Target, a GIY-YIG domain-containing protein from Alphaproteobacteria: MSGQTAFWFKLVVPEGIDLSRPGIYQWTIEGVGTYIGQSRNLRSRLREYDNNVRKLAAGLPYRKSKPYAFRAVHRELHAAKSSGAEITVTILENCGLKELNARERFWIAARATLNGPHTAR
Starting nanobody, numbered sequentially from its first residue: EVQLVESGGGLVQAGGSLRLSCAASGSTFSIDVMGWYRQAPGKQRVVVASISRSGIALYSNSVKGRFTISRDNAKNTVYLQMNSLKPEDTAVYYCWLLTKSNKQYWGQGTQVTVSS

In silico complex, binder last:
């Protein structure tokens, strides 16, 4: 049947992806744009996004020690969710830990509209 | 819909070369990223090389300096020139592409066998 999750966003996991491994993902925000990210553990990162946008929606702090440290992408996702936009995260690939930065830069150059003019970090 | 047709696989001696081709047809204007993956017996399918519509290429560390990916956007065809082949390059090689809307398409795979 479907690979449904409890996330507030639509999740697309292509054939052959292992969410417990490192990889590259893309947020697609209807009417807004795309954001490319990477993680050493895709499942953990997806849970972070789920939790952080729920915190923003509820007026809760990011963390006790850093109550206002939500990232710009979290704020964009929250704004888009509040407006009723369709929001999807697609896993683009798994890759090795040492390849994460290079793979992310490739996808940012190919796809990103929300990562900013300088994609090296 | 996109259809992918691969060619160029085969048997080659270590140190030799092969050139893989993969032509896409159908709704080709939406094609964004193209690439090659490979799967060796008993292993996971892994990226070998990727290329954007503008020609930006990236290679896995295991093939960098030996393999060259290129694409002809007019023919919607991606190529993989494989030089200095090693037995560890033996695998089924899959053409892959992703559309601007993140629709993924795979070729049927072509066997590459490198004998010592």
């Amino acid at each position: 049947m479907s690979g449904q999750t409890a996330f507030w966003f639509k999740l697309v996991v292509p054939e052959g992806i292992d969410l417990s491994r490192p990889g590259i993902y893309q947020w697609t925000i209807e009417g807004v744009g795309t954001y490319i990210g990477q993680s050493r553990n895709l499942r953990s990162r997806l849970r972070e996004y789920d939790n952080n946008v729920r915190k923003l929606a509820a007026g809760l702090p990011y963390r006790k020690s850093k109550p206002y440290a939500f990232r710009a992408v979290h704020r964009e996702l929250h704004a888009a969710k509040s407006s009723g936009a369709e929001i999807t995260v697609t896993i683009l690939e798994n890759c090795g830990l040492k390849e994460l930065n290079a793979r992310e830069r490739f996808w940012i150059a190919a796809r990103a509209t929300l990562n900013g003019p300088h994609t090296a970090r | 819909e996109v259809q992918l047709v691969e060619s160029g696989g085969g048997l080659v001696q270590a140190g030799g070369s092969l050139r893989l081709s993969c032509a896409a047809s159908g709704s080709t204007f939406s094609i964004d990223v193209m690439g090659w993956y490979r799967q060796a017996p008993g292993k996971q399918r892994v990226v070998v090389a990727s290329i954007s519509r503008s020609g930006i290429a990236l290679y896995s560390n295991s093939v960098k300096g030996r393999f060259t990916i290129s694409r002809d956007n007019a023919k919607n065809t991606v190529y993989l020139q494989m030089n200095s082949l090693k037995p560890e390059d033996t695998a089924v090689y899959y053409c892959w592409l992703l559309t601007k809307s993140n629709k993924q398409y795979w070729g049927q795979g072509t066997q590459v066998t490198v004998s010592s």

Everything reported here, structures and rankings alike, comes from computation, and no assay has tested whether any of these designs binds.

## Mutant 1: S52Y

Q: The starting nanobody is the first parent. Its S52, in CDR2, is replaced by tyrosine. How does the S52Y mutant rank against it?

A: It ranks far worse, so the parent is unchanged. In the parent, S52 is a small side chain resting against the target's F106. With tyrosine there, the modelling finds no placement of the binder that it trusts, so no new contacts can be read. A likely reason is size: tyrosine is much bulkier than serine, and this spot may have little room to spare.

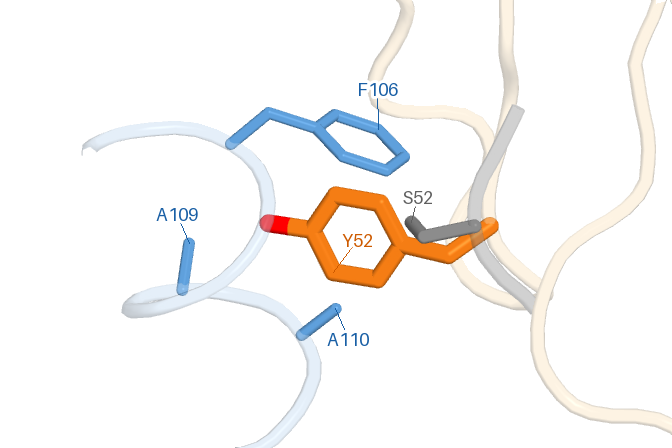
Close-up of S52Y, with the old side chain in gray, the new one in orange and the target's F106, A109 and A110 in blue. Dashes in these pictures mark polar contacts in a single prediction; the text goes by what most predictions agree on, which may be fewer bonds.

## Mutant 2: I56L

Q: I56 also sits in CDR2. What happens when it becomes leucine?

A: The substitution is predicted to be advantageous, and the I56L mutant becomes the new parent. Before the change, I56 packs against the target's F106; afterwards, L56 does the same. The two side chains are equally greasy and contain the same number of atoms, differing only in where they branch. The listed contacts therefore don't explain the gain.

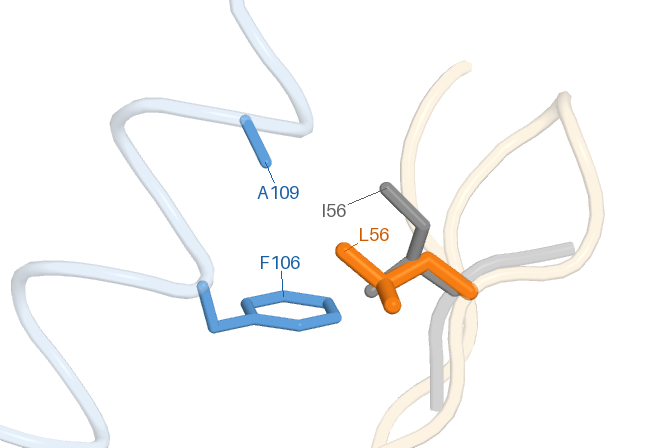
Close-up of I56L, with the target's F106 and A109.

## Mutant 3: V33I

Q: V33, in CDR1, is exchanged for isoleucine, which is one carbon larger. Does the parent gain or lose?

A: It loses: V33I ranks worse and is not carried forward. Valine lies against two aromatic residues of the target, F106 and W107, and isoleucine still reaches both. Nothing in that pair of contacts accounts for the drop. The extra carbon may be slightly too much for the space, but that is only an inference.

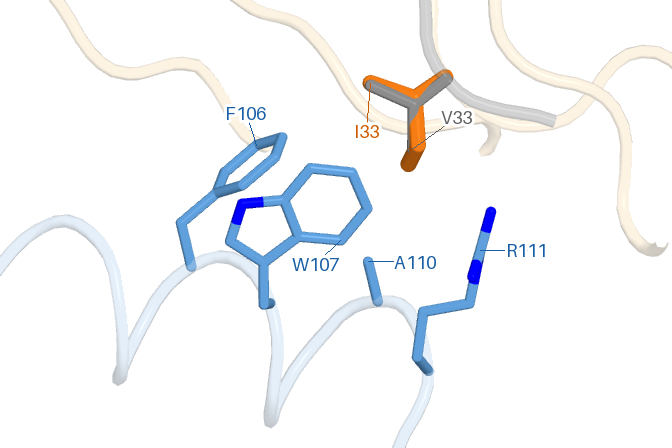
Close-up of V33I, with the target's F106, W107, A110 and R111.

## Mutant 4: N102R

Q: In CDR3, N102 is replaced by arginine. Where does the mutant land relative to the parent?

A: Far below it, so the parent stays. N102 does two jobs in the parent, packing against the target's T90 and hydrogen-bonding to the target's R111. Once arginine takes its place, no reliable binding arrangement emerges, and neither job can be shown to survive. One possible reason is that arginine is much longer than asparagine and may not fit where the shorter side chain did.

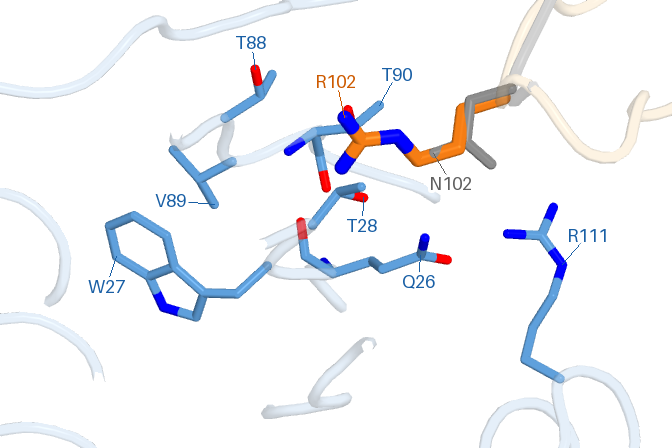
Close-up of N102R, laid onto the earlier design's pose, with target residues including Q26, T28, T90 and R111.

## Mutant 5: T99Q

Q: T99 is another CDR3 residue. How does the parent respond when it becomes glutamine?

A: The substitution is predicted to be severely damaging, and the parent is kept. T99 hydrogen-bonds to the target's R111 through its backbone, not its side chain. Glutamine has the same kind of backbone, so the bond is not ruled out in principle, yet the model gives no dependable pose in which to look for it. The contacts leave this result unexplained.

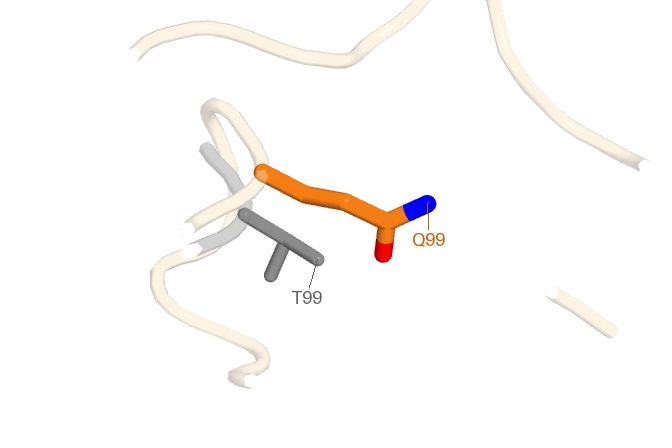
Close-up of T99Q, where no target residue is close enough to be drawn.

## Mutant 6: I51P

Q: I51 lies in CDR2, between S50 and S52. What does a proline do there?

A: I51P ranks far worse, and the parent stands. I51 makes only slight contact with the target's F106, so little direct contact was at stake. Still, the mutant's predicted binding mode can't be trusted. Proline's ring restricts the backbone, so a plausible inference is that the harm comes through the shape of the loop and not through a lost side-chain contact.

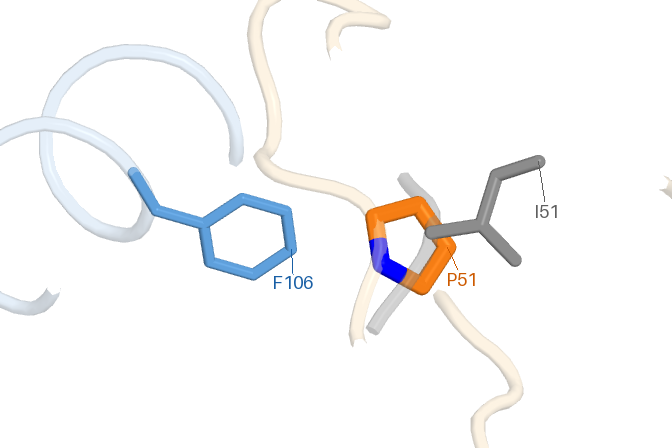
Close-up of I51P, laid onto the earlier design's pose, with the target's F106.

## Mutant 7: D32E

Q: D32, in CDR1, becomes glutamate. The negative charge is kept and the side chain grows by one carbon. Is that a safe exchange?

A: Not by these predictions: D32E ranks far worse and is dropped. In the parent, D32 forms a salt bridge with the target's R111. Glutamate could in principle pair with the same arginine, but the model offers no convincing complex that shows it doing so. Since the charge is unchanged, the added length is the likelier source of trouble.

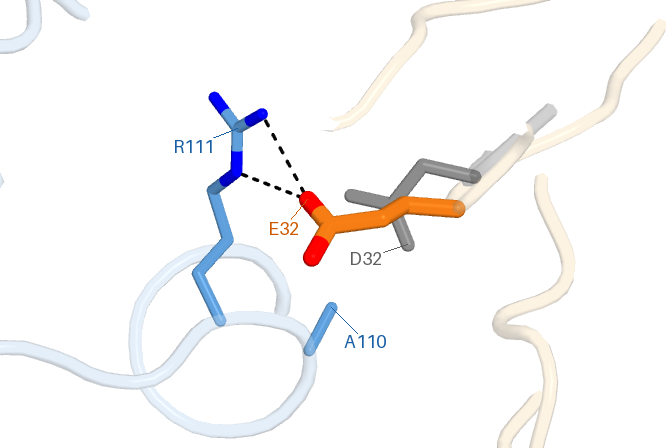
Close-up of D32E, with the target's A110 and R111.

## Mutant 8: N102Y

Q: N102 is changed again, this time to tyrosine, which is large but uncharged. How does this mutant compare with the parent?

A: Its rank is far lower, and the parent remains as it was. Asparagine's packing against the target's T90 and its hydrogen bond to the target's R111 are again what is put at risk, and again the model settles on no credible pose. Arginine and tyrosine differ in charge but are both much bigger than asparagine, so size is a reason that would fit both failures.

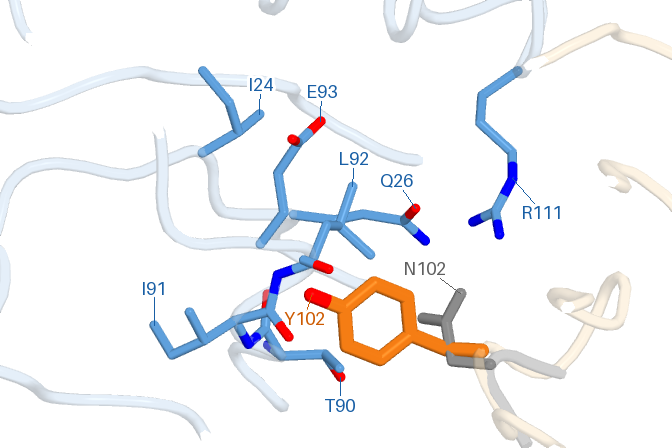
Close-up of N102Y, laid onto the earlier design's pose, with target residues including Q26, T90, L92 and R111.

## Mutant 9: L58W

Q: L58, in CDR2, is replaced by tryptophan. Does so large a side chain help or hurt?

A: It helps: predicted affinity is higher, and L58W becomes the new parent. Leucine packs against the target's A102, R103 and F106. Tryptophan keeps R103 and F106 and touches E99 in place of A102. The number of neighbors hasn't grown, but tryptophan offers a broad aromatic surface, which probably suits a patch containing F106.

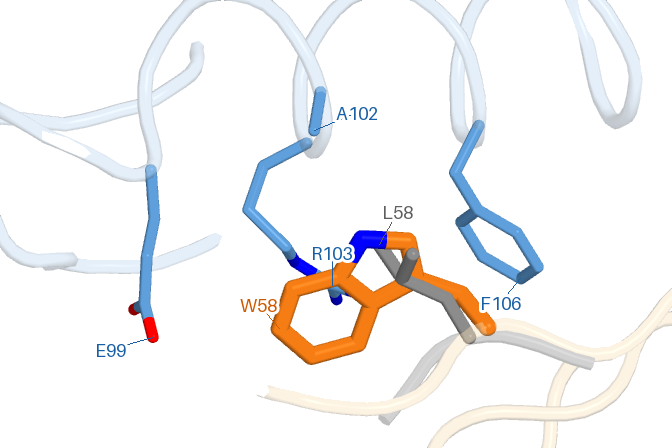
Close-up of L58W, with the target's E99, A102, R103 and F106.

## Mutant 10: L98I

Q: In CDR3, L98 becomes isoleucine. What does this small reshaping do?

A: The mutant ranks better than its parent and replaces it. Leucine packs against the target's W107, and so does isoleucine. As with I56L, one greasy side chain gives way to another of equal size, and the contact list looks the same on both sides. The improvement is predicted, but its cause can't be read from the contacts.

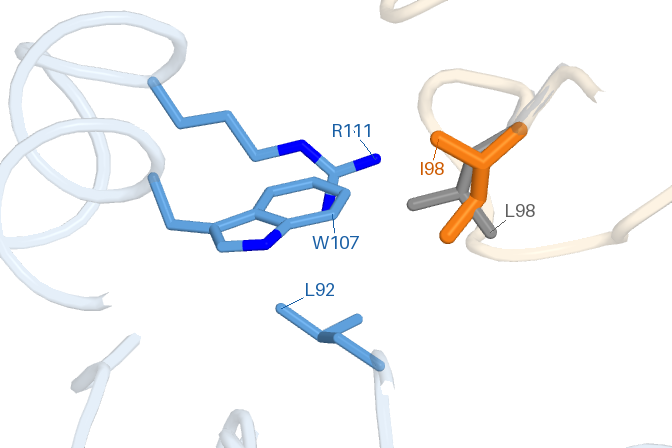
Close-up of L98I, with the target's L92, W107 and R111.

## Mutant 11: I98K

Q: The new I98 is now exchanged for lysine. Can this position take a charge?

A: Apparently not, as I98K ranks far worse and the parent holds. I98 packs against the target's W107, a large aromatic residue. With lysine, the predicted complex is too uncertain to show what replaces that contact. Swapping a greasy side chain for a positively charged one probably costs the favorable packing on tryptophan.

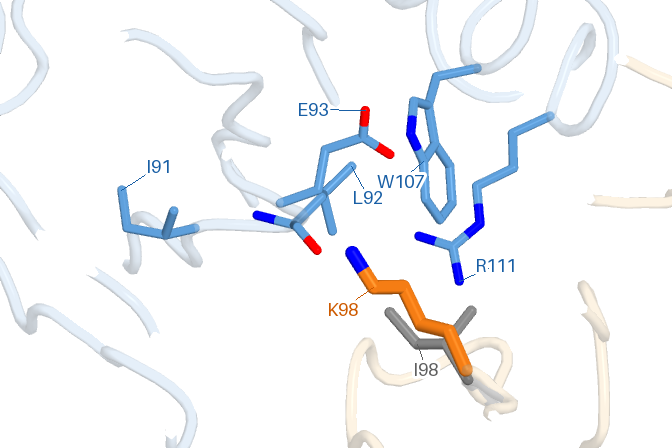
Close-up of I98K, laid onto the earlier design's pose, with target residues including L92, W107 and R111.

## Mutant 12: W58Y

Q: W58 is changed to tyrosine, a smaller aromatic residue. Is tryptophan itself essential?

A: The substitution is predicted to be tolerated: the mutant ranks about level with the parent, which is retained. Tyrosine still packs against the target's R103 and F106, and touches A102 where tryptophan touched E99. Elsewhere in the binder, I98 gains packing on the target's R111 and N102 gains a hydrogen bond to T90, while S52 loses its contact with A110. An aromatic ring at position 58 may matter more than which aromatic residue supplies it.

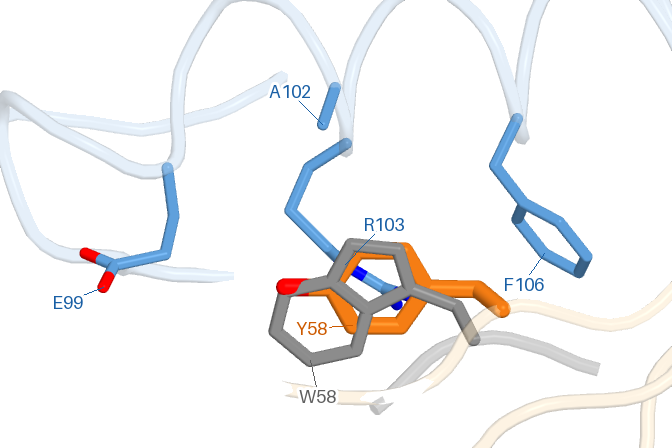
Close-up of W58Y, with the target's E99, A102, R103 and F106.

## Mutant 13: I51M

Q: I51, previously tested as proline, becomes methionine. What changes?

A: Almost nothing: I51M ranks on a par with the parent, which stays in place. Both side chains graze the target's F106 and do little more. Methionine is flexible and greasy and lacks proline's backbone restriction, which fits the idea that this position matters more for the loop than for direct contact.

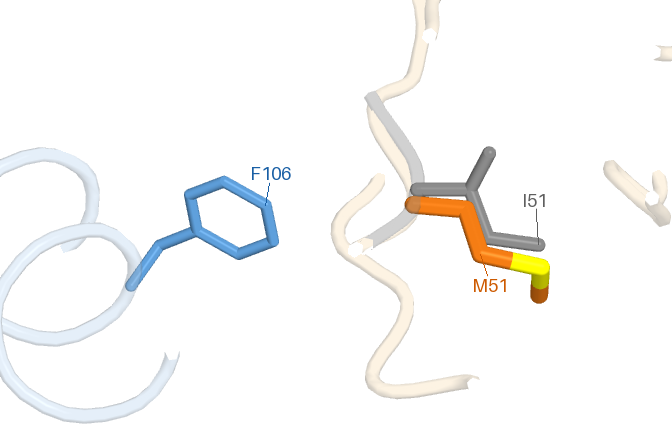
Close-up of I51M, with the target's F106.

## Mutant 14: D32N

Q: D32 now becomes asparagine, which is close to aspartate in size but has no charge. How much does the charge count?

A: It seems to count, since D32N ranks worse and is set aside, though the fall is less steep than for D32E. The salt bridge to the target's R111 gives way to a hydrogen bond, along with some packing on the same arginine. L56 also loses its contact with the target's A109. The likeliest reason is that a neutral side chain attracts a positively charged arginine less strongly.

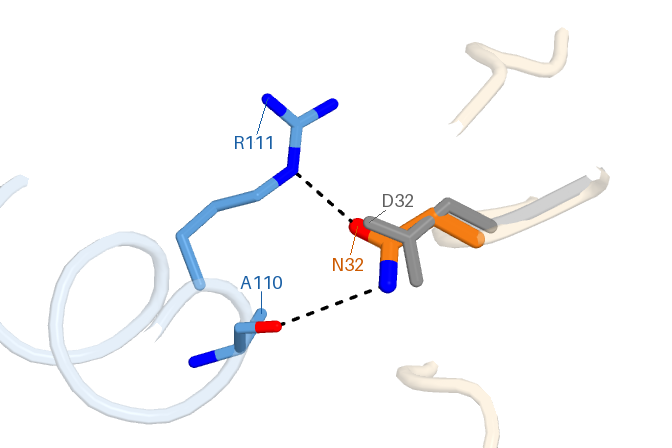
Close-up of D32N, with the target's A110 and R111.

## Mutant 15: L56I

Q: L56 is turned back into isoleucine, but in a parent that now also carries W58 and I98. Does the earlier gain disappear?

A: No clear loss appears; predicted affinity is about the same, and the parent keeps its leucine. Both residues pack against the target's F106 and A109. The advantage that leucine showed earlier is not evident in this later setting, so its value may depend on the surrounding residues.

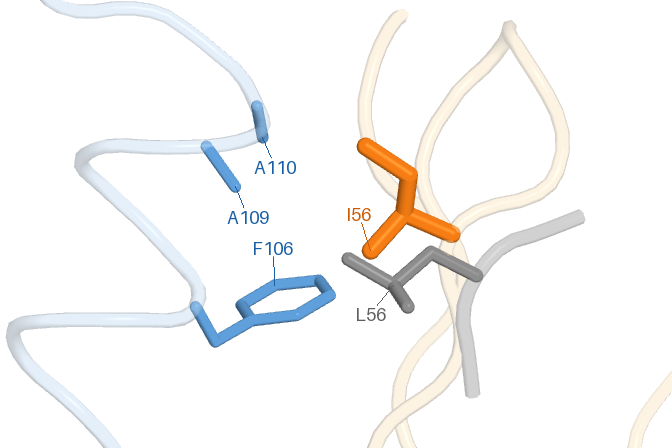
Close-up of L56I, with the target's F106, A109 and A110.

## Mutant 16: S52V

Q: S52 is replaced by valine, a greasy residue much smaller than tyrosine. Does the position accept it?

A: It does, with a rank roughly equal to the parent's, but the parent is not replaced. In this parent S52 packs on the target's A110, whereas V52 packs on F106. Meanwhile L56 loses its contacts with both F106 and A109. A gain in one place and losses in another may roughly cancel.

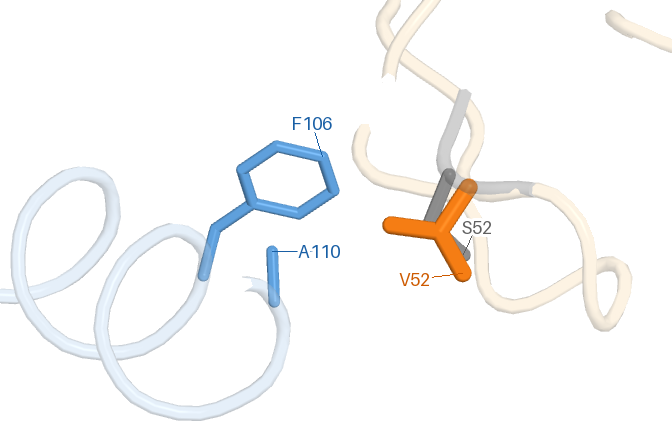
Close-up of S52V, with the target's F106 and A110.

## Mutant 17: L56V

Q: L56 is trimmed to valine. What does the shorter side chain cost?

A: Very little, it seems: L56V is predicted to be tolerated, ranking neither clearly above nor clearly below the parent, which is kept. Leucine packs firmly on the target's F106 and A109, while valine only skims them, as its smaller size would suggest. W58 picks up a contact with the target's A102, which might make up for part of the loss.

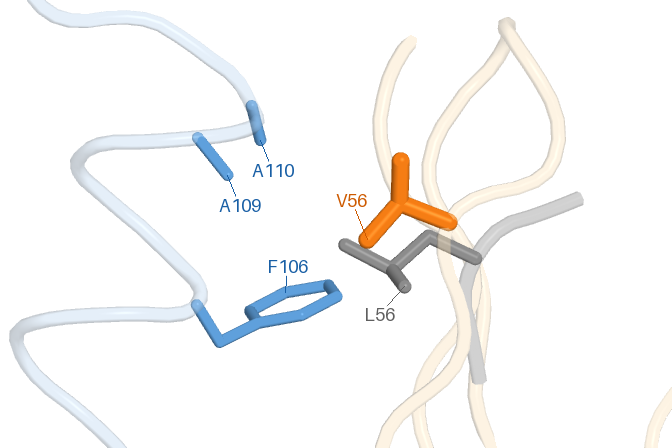
Close-up of L56V, with the target's F106, A109 and A110.

## Mutant 18: S50I

Q: S50, in CDR2, becomes isoleucine, so a small polar side chain gives way to a larger greasy one. What follows?

A: The mutant ranks worse, and the parent is unchanged. S50 hydrogen-bonds to the target's R103 and packs on F106; isoleucine keeps only the packing. Its side chain is nonpolar and can't replace that bond, which is the simplest reason for the drop. Other contacts shift too: S52 trades the target's A110 for F106, Q44 loses its hydrogen bond to R21, and L56 loses A109.

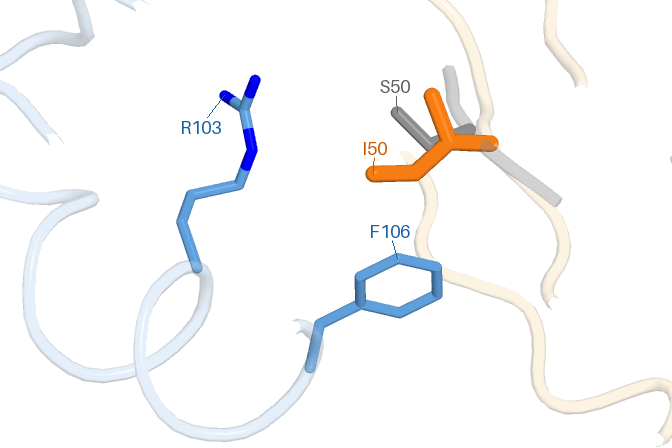
Close-up of S50I, with the target's R103 and F106.

## The best design

The best design overall is the parent reached with L98I. It differs from the starting nanobody by I56L, L58W and L98I, and it ranks far better than that start. Confidence in its predicted interface is only moderate.

Final nanobody: EVQLVESGGGLVQAGGSLRLSCAASGSTFSIDVMGWYRQAPGKQRVVVASISRSGLAWYSNSVKGRFTISRDNAKNTVYLQMNSLKPEDTAVYYCWLITKSNKQYWGQGTQVTVSS

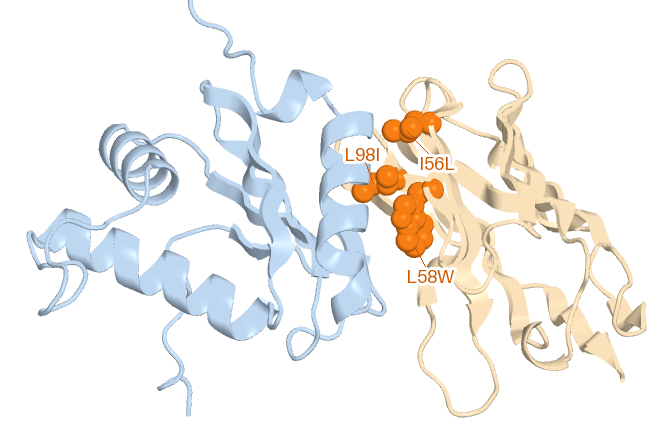
The whole final complex, with the target in pale blue, the binder in pale orange and the side chains that differ from the start as orange spheres.

## What this target wants from a binder

The predictions favor a binder that covers the target's greasy, aromatic helix surface around F106 and W107 while answering the arginines beside it, R103 and R111.

For the greasy part, position 58 favors a large aromatic side chain: tryptophan improves on leucine, and tyrosine does about as well as tryptophan. Position 98 favors a branched, uncharged side chain against W107, with isoleucine ahead of leucine and lysine strongly disfavored. Position 56 accepts leucine, isoleucine or valine in the final setting, although leucine ranked ahead of isoleucine earlier. At position 33, valine is preferred to the slightly larger isoleucine.

For the arginines, position 32 favors aspartate facing R111. Removing the charge hurts, and lengthening the side chain hurts more. Position 102 favors asparagine, which is compact and polar, over arginine or tyrosine. Position 50 favors serine, which can hydrogen-bond to R103 where isoleucine cannot.

Some positions call mainly for restraint. Position 52 tolerates serine or valine but not tyrosine, so small side chains look safest. Position 51 takes isoleucine or methionine, while proline is best avoided. T99 is best left alone, though the one change tried there, to glutamine, fails for reasons the contacts don't reveal.

V47, W96, Q44 and Q104 also touch the target in the final model. V47 packs on R103, W96 on W107, and Q44 hydrogen-bonds to R21. Q104 packs on P14, and its side chain hydrogen-bonds to the backbone of L92. None of the four was varied, so their importance remains open.